User: The target is a host attachment protein from Thiohalocapsa, or possibly one domain of it.

Target sequence: MKTWLIVTDAARARLYALADRSSPLEELQDLVHPAARLKGEEIESDRPGRAFDSHGEQRHAMEPSTQPKHEEAMHFAHEIADLLREGLDAHRFDQLCVIAPPQFMGLLRETMDDAVRRTVKGELVKDLTRESTDRIAAEAWAML

The starting design is a 76-residue minibinder: PKFNLSEFEIRGFLNMLDFFKRISDEQLRENLEEFYREFEEDGAIAGDITMEEFVDELVDLIRNGSEEEIREFLQQ

Where does it sit on the target?

Advisor: The site is mostly helical, spanning target Pro102 to Glu110, along with His70 and the strand residues Glu123 and Val125. The binder meets it with helices 1 and 2. All structures and binding effects here are computed predictions, not experimental findings.

User: What does Glu34Ala do in the first round?

Advisor: Predicted affinity is much higher. Glu34, on binder helix 2, rests against target Pro102, whereas alanine only grazes Pro102 and Val125. Removing a charge beside these nonpolar residues probably helps. This variant becomes the parent sequence.

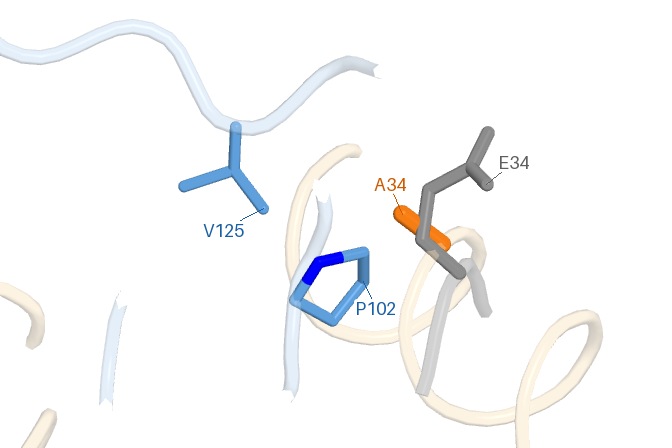
Glu34Ala beside target Pro102 and Val125, with the old side chain gray, the new one orange and target residues blue. Here and below, any dashes link polar atoms that lie close in one sampled model; a bond that most other predictions lack is treated as absent in the text.

User: What about Phe19Leu with Ala34Glu?

Advisor: The pair is predicted to impair binding. On helix 1, leucine keeps phenylalanine's contact with target Glu123, while the restored glutamate meets target Pro102 again. That reversal is the likely cause, given the previous round, and Ala34 stays.

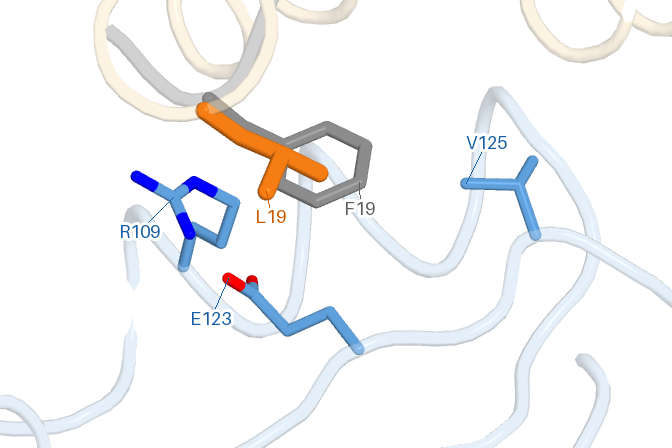
Phe19Leu with target Arg109, Glu123 and Val125.

User: And Glu9Tyr?

Advisor: Predicted binding is reduced. Both side chains at this helix 1 position only brush target Gln103, so the contacts don't explain the decline.

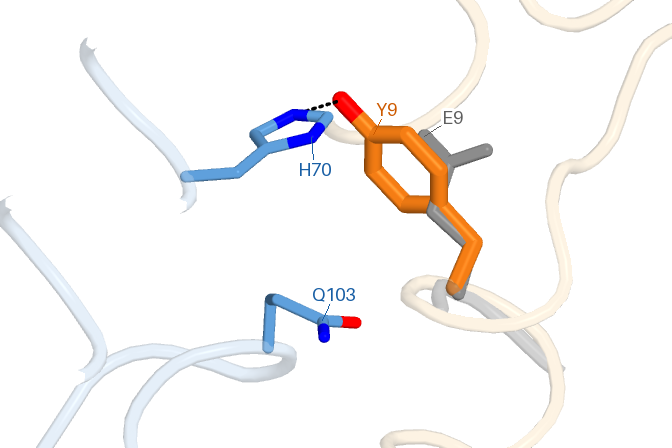
Glu9Tyr near target His70 and Gln103.

User: How do Glu9Lys and Phe35Ile fare together?

Advisor: Predicted affinity is far lower. In the parent sequence, Glu9 skims target Gln103, and Phe35 on helix 2 lies against target Pro102. The variant cannot be placed reliably, and either the charge reversal or the lost aromatic ring could be responsible.

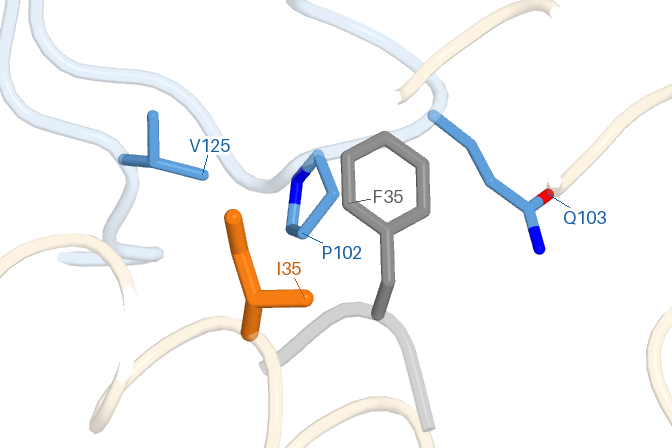
Phe35Ile with target Pro102, Gln103 and Val125.

User: What happens with Glu9Thr?

Advisor: It is predicted to diminish binding sharply. Threonine makes only glancing contact with target His70 and Gln103, but the interface changes elsewhere. Binder Phe8 loses its packing and backbone hydrogen bond with Gln103, which now engages binder Phe35, Phe39 and Asp42. The cost may be indirect, perhaps reflecting threonine's poor fit in helices.

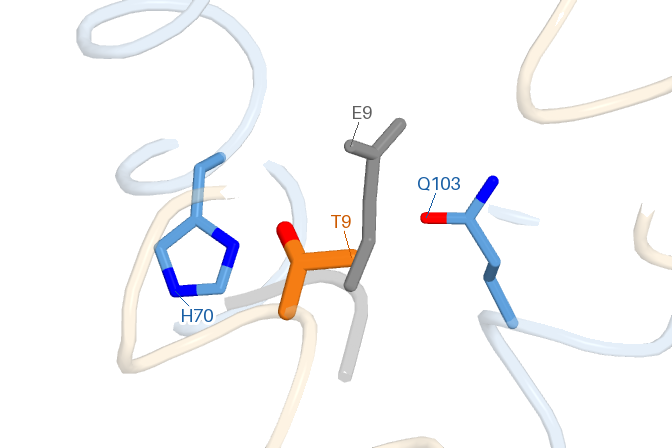
Glu9Thr near target His70 and Gln103.

User: And Glu38Ala?

Advisor: Predicted binding is greatly reduced. Glu38, on helix 2, lies across target Pro102 and Gln103 and hydrogen-bonds to the Gln103 backbone. The variant's placement is uncertain, but a methyl side chain cannot make that bond.

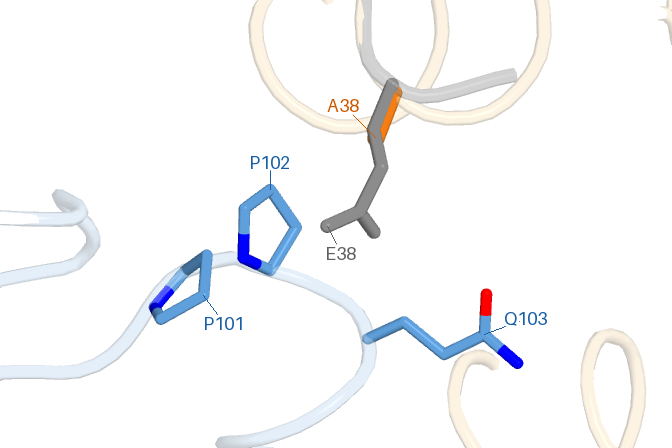
Glu38Ala beside target Pro101, Pro102 and Gln103.

User: What comes of Asn31Phe plus Ala34Met?

Advisor: Together they are predicted to impair binding severely. On helix 2, Asn31 contacts target Val125, with Ala34 nearby. No dependable binding arrangement emerges. Two larger residues may crowd this patch, though their effects cannot be separated.

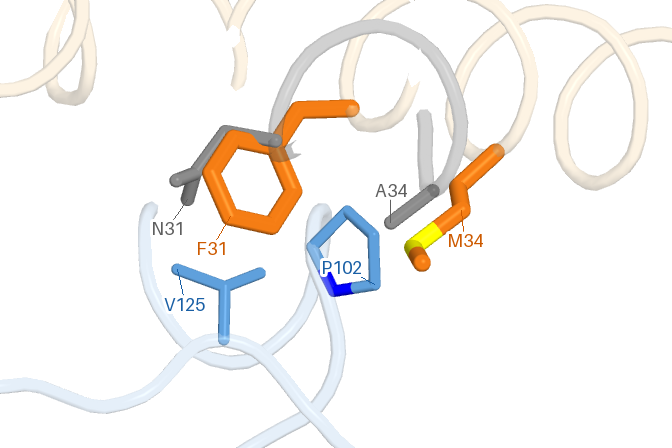
Asn31Phe and Ala34Met with target Pro102 and Val125.

User: How about Met16Arg?

Advisor: Predicted affinity is much lower. Met16, on helix 1, nestles against target Met105, Gly106 and Arg109. Arginine's contacts are unresolved, but it would plausibly bury a positive charge near that of Arg109.

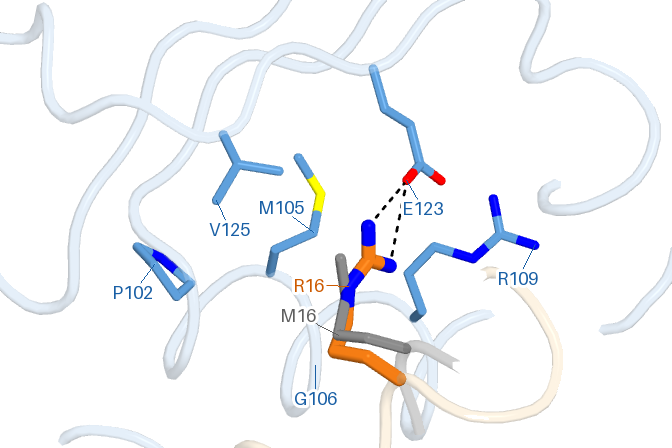
Met16Arg among target Met105, Gly106 and Arg109.

User: And Ser6Tyr with Met16Tyr?

Advisor: This round is predicted to diminish binding greatly. Ser6, in a binder loop, only grazes target His70, while Met16 fits against the target helix. The variant has no reliable placement. A rigid ring may not fit where flexible methionine does, but Ser6Tyr could also contribute.

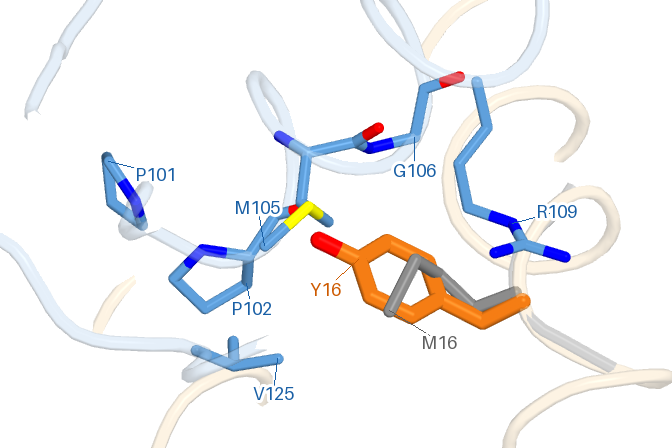
Met16Tyr, overlaid on the earlier design's pose, with target Met105, Gly106 and Arg109.

User: What does Ala34Pro do?

Advisor: Predicted binding is strongly reduced. Proline sits more closely against target Pro102 and Val125, yet binder Phe8 loses its backbone hydrogen bond to target Gln103. Binder Arg22 also leaves the like-charged target Arg109, which evidently does not compensate. Proline may distort helix 2.

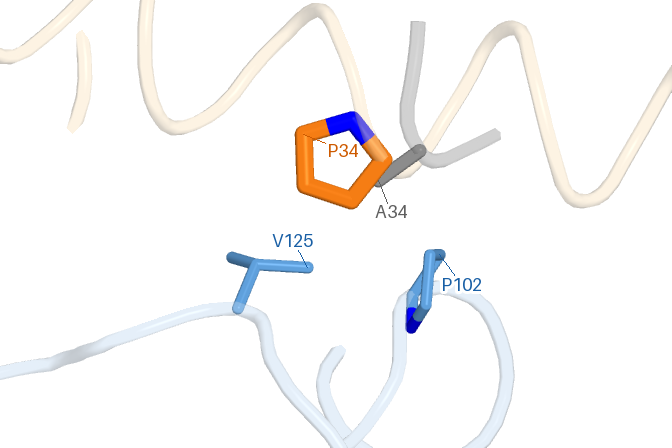
Ala34Pro beside target Pro102 and Val125.

User: And Phe19Tyr?

Advisor: Predicted affinity is lower. Tyrosine keeps the contact with target Glu123 and adds a hydrogen bond to its backbone. That bond may not repay the cost of taking the hydroxyl out of water.

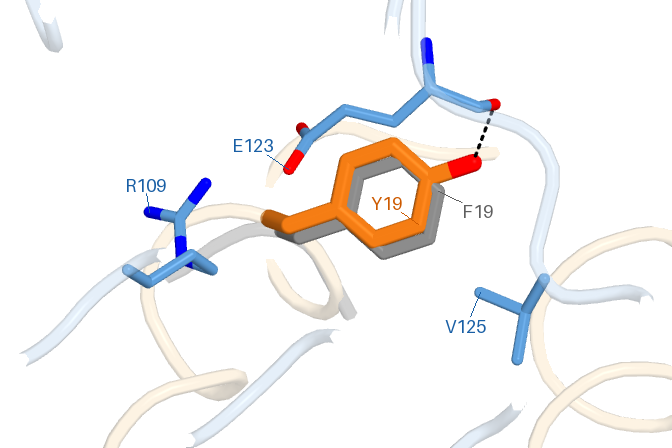
Phe19Tyr with target Arg109, Glu123 and Val125.

User: How does Ala34Phe fare?

Advisor: It is predicted to impair binding heavily. Alanine's light contact with target Pro102 and Val125 gives way to an uncertain arrangement. The ring is probably too large for this spot.

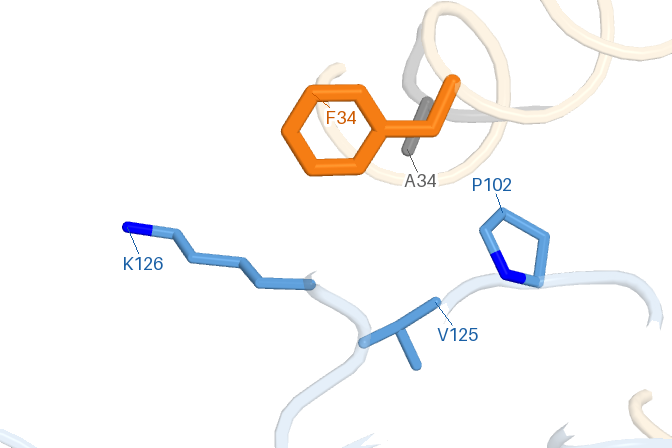
Ala34Phe near target Pro102, Val125 and Lys126.

User: What about Phe19Thr?

Advisor: Predicted affinity is far lower. Threonine still meets target Glu123 and gains hydrogen bonds to it and Arg109. These polar contacts seem a poor exchange for phenylalanine's nonpolar surface.

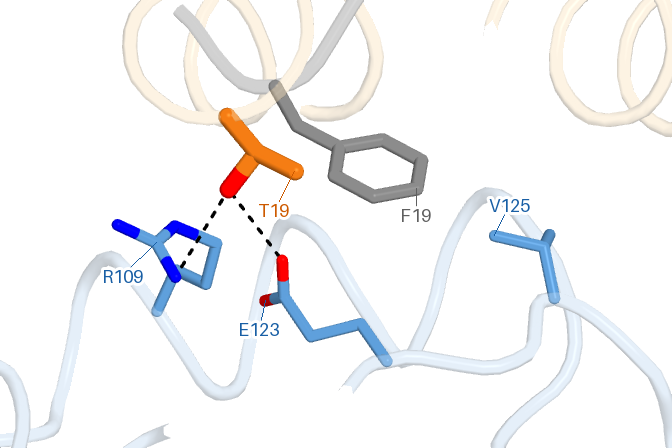
Phe19Thr with target Arg109, Glu123 and Val125.

User: And Asn31Ile?

Advisor: Predicted binding is sharply reduced. Asparagine rests on target Val125, but with isoleucine the binder cannot be positioned with confidence. A nonpolar residue might seem a natural partner for valine, so the old contact doesn't explain this result.

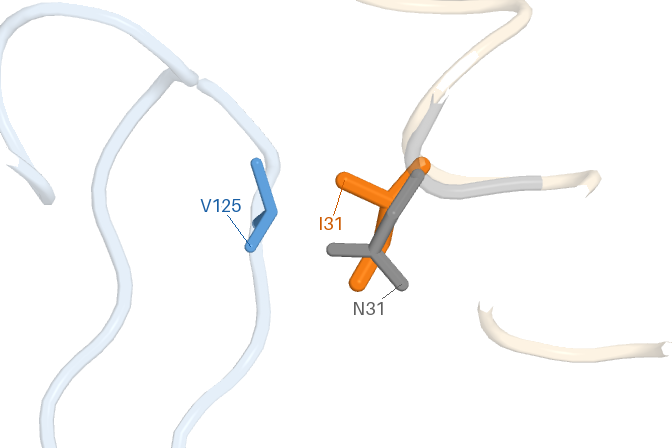
Asn31Ile, overlaid on the earlier design's pose, beside target Val125.

User: What happens with Phe19Trp?

Advisor: The substitution is predicted to diminish binding greatly. Both rings lie against target Glu123, so the contacts give no clear reason. The larger indole may be harder to accommodate.

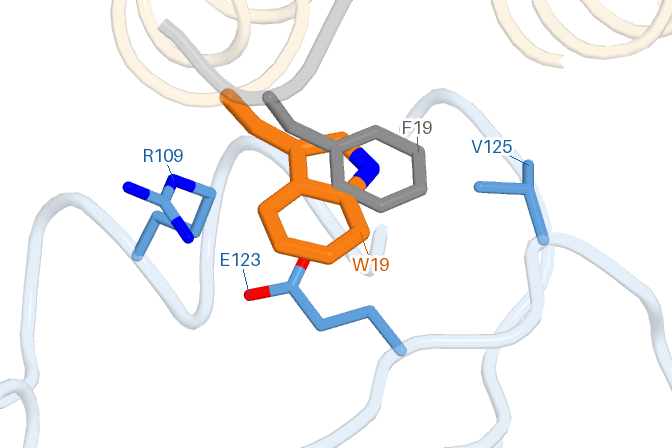
Phe19Trp with target Arg109, Glu123 and Val125.

User: How about Glu38Leu?

Advisor: Predicted affinity is much lower, and the new contacts are uncertain. Leucine offers bulk but, like alanine, cannot reproduce glutamate's hydrogen bond to the target Gln103 backbone. Together, the two rounds suggest that the carboxylate matters.

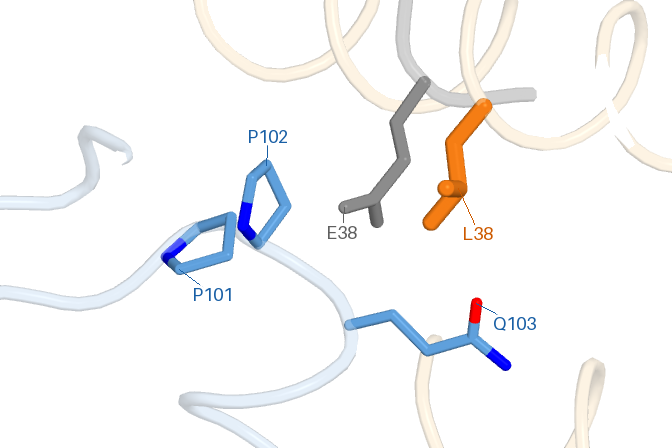
Glu38Leu beside target Pro101, Pro102 and Gln103.

User: And Glu9Lys with Phe13Tyr?

Advisor: Predicted binding is greatly reduced. Both original helix 1 residues only skim target Gln103, and the variant yields no trustworthy complex. Lys9 appears in both this pair and an earlier unfavorable one, which makes it suspect without isolating its effect.

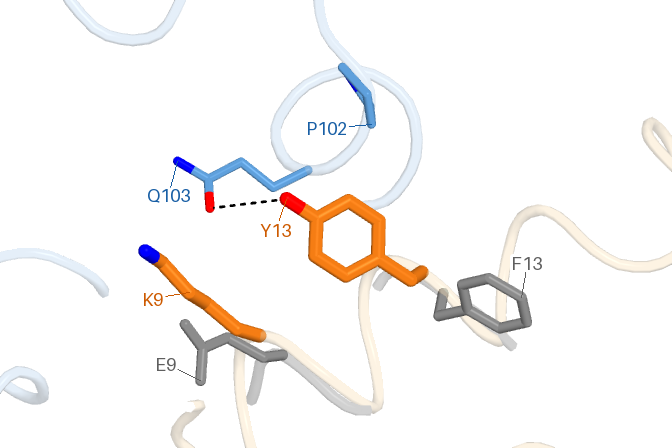
Glu9Lys and Phe13Tyr near target Pro102 and Gln103.

User: What does Phe35Trp do?

Advisor: It is predicted to improve binding. Tryptophan keeps the contact with target Pro102 and extends to Gln103, although binder Glu38 no longer packs against that glutamine. Aromatic faces pair well with proline, and the broader ring probably covers more of this patch. Trp35 joins Ala34 in the parent sequence.

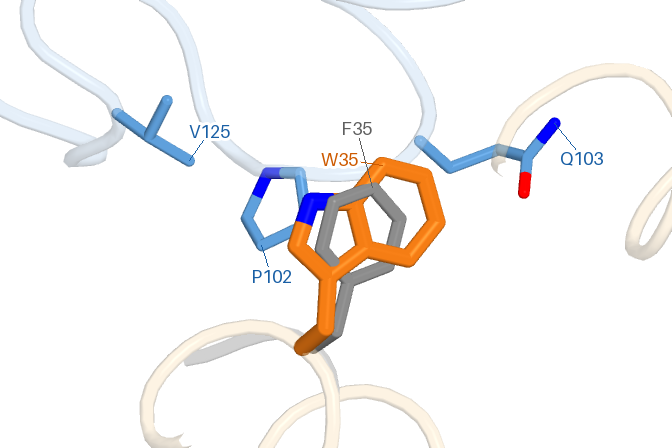
Phe35Trp with target Pro102, Gln103 and Val125.

User: What about Gly12Leu with Phe19Leu?

Advisor: The pair is predicted to boost binding. Gly12, on helix 1, scarcely reaches target Gln103 and Gly106, whereas Leu12 settles against Gln103 and Leu107. Leu19 retains the contact with target Glu123. The binder also shifts: its Glu38 and Phe39 gain contacts with target Gln103, its Phe8 lets go of that residue, and its Arg11 stops packing against target Glu110. Leu12 may fill a gap and steady the helix, but neither substitution appears alone. Both enter the parent sequence.

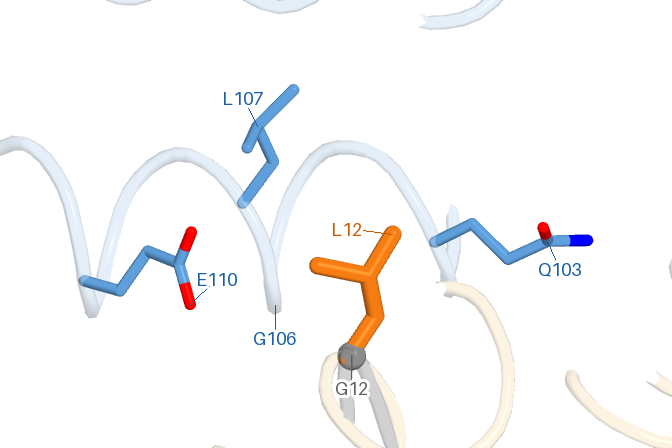
Gly12Leu, with the old binder overlaid on the new pose, near target Gln103, Gly106, Leu107 and Glu110.

User: Which design is best overall?

Advisor: The one combining Gly12Leu, Phe19Leu, Glu34Ala and Phe35Trp. Its predicted affinity is much higher than the starting design's, and its interface is modelled with confidence.

Its sequence is: PKFNLSEFEIRLFLNMLDLFKRISDEQLRENLEAWYREFEEDGAIAGDITMEEFVDELVDLIRNGSEEEIREFLQQ

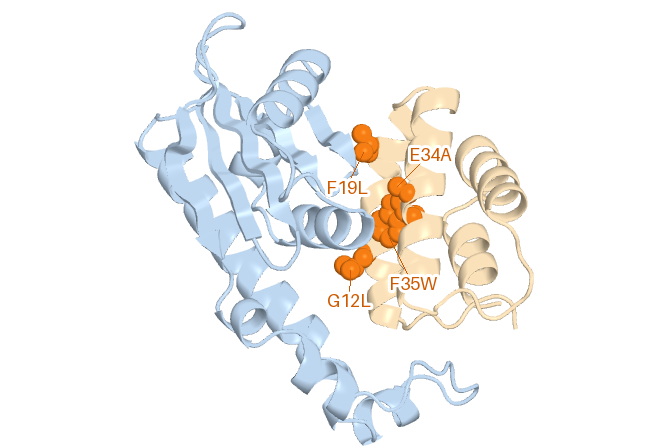
The final complex, with the target pale blue, the binder pale orange and side chains that differ from the start as orange spheres.

User: What does this target want from a binder?

Advisor: The predictions favor nonpolar packing around target Pro102 to Leu107, bordered by polar contacts. On binder helix 1, Phe8, Leu12 and flexible Met16 supply the packing. Asn15 adds hydrogen bonds, while Arg11 and Asp18 form salt bridges with target Glu110 and Arg109, respectively. Binder position 19 appears to suit phenylalanine or leucine.

On helix 2, they favor asparagine at 31, a small alanine at 34, a broad aromatic ring at 35, and glutamate at 38 to reach the target Gln103 backbone. Binder Phe39 and Asp42 also engage that glutamine.

They disfavor bulk or proline at binder position 34, arginine at 16, hydroxyl-bearing or oversized residues at 19, and the replacements tried for Glu9, Asn31 and Glu38. An added hydrogen bond or closer contact does not by itself mean higher predicted affinity.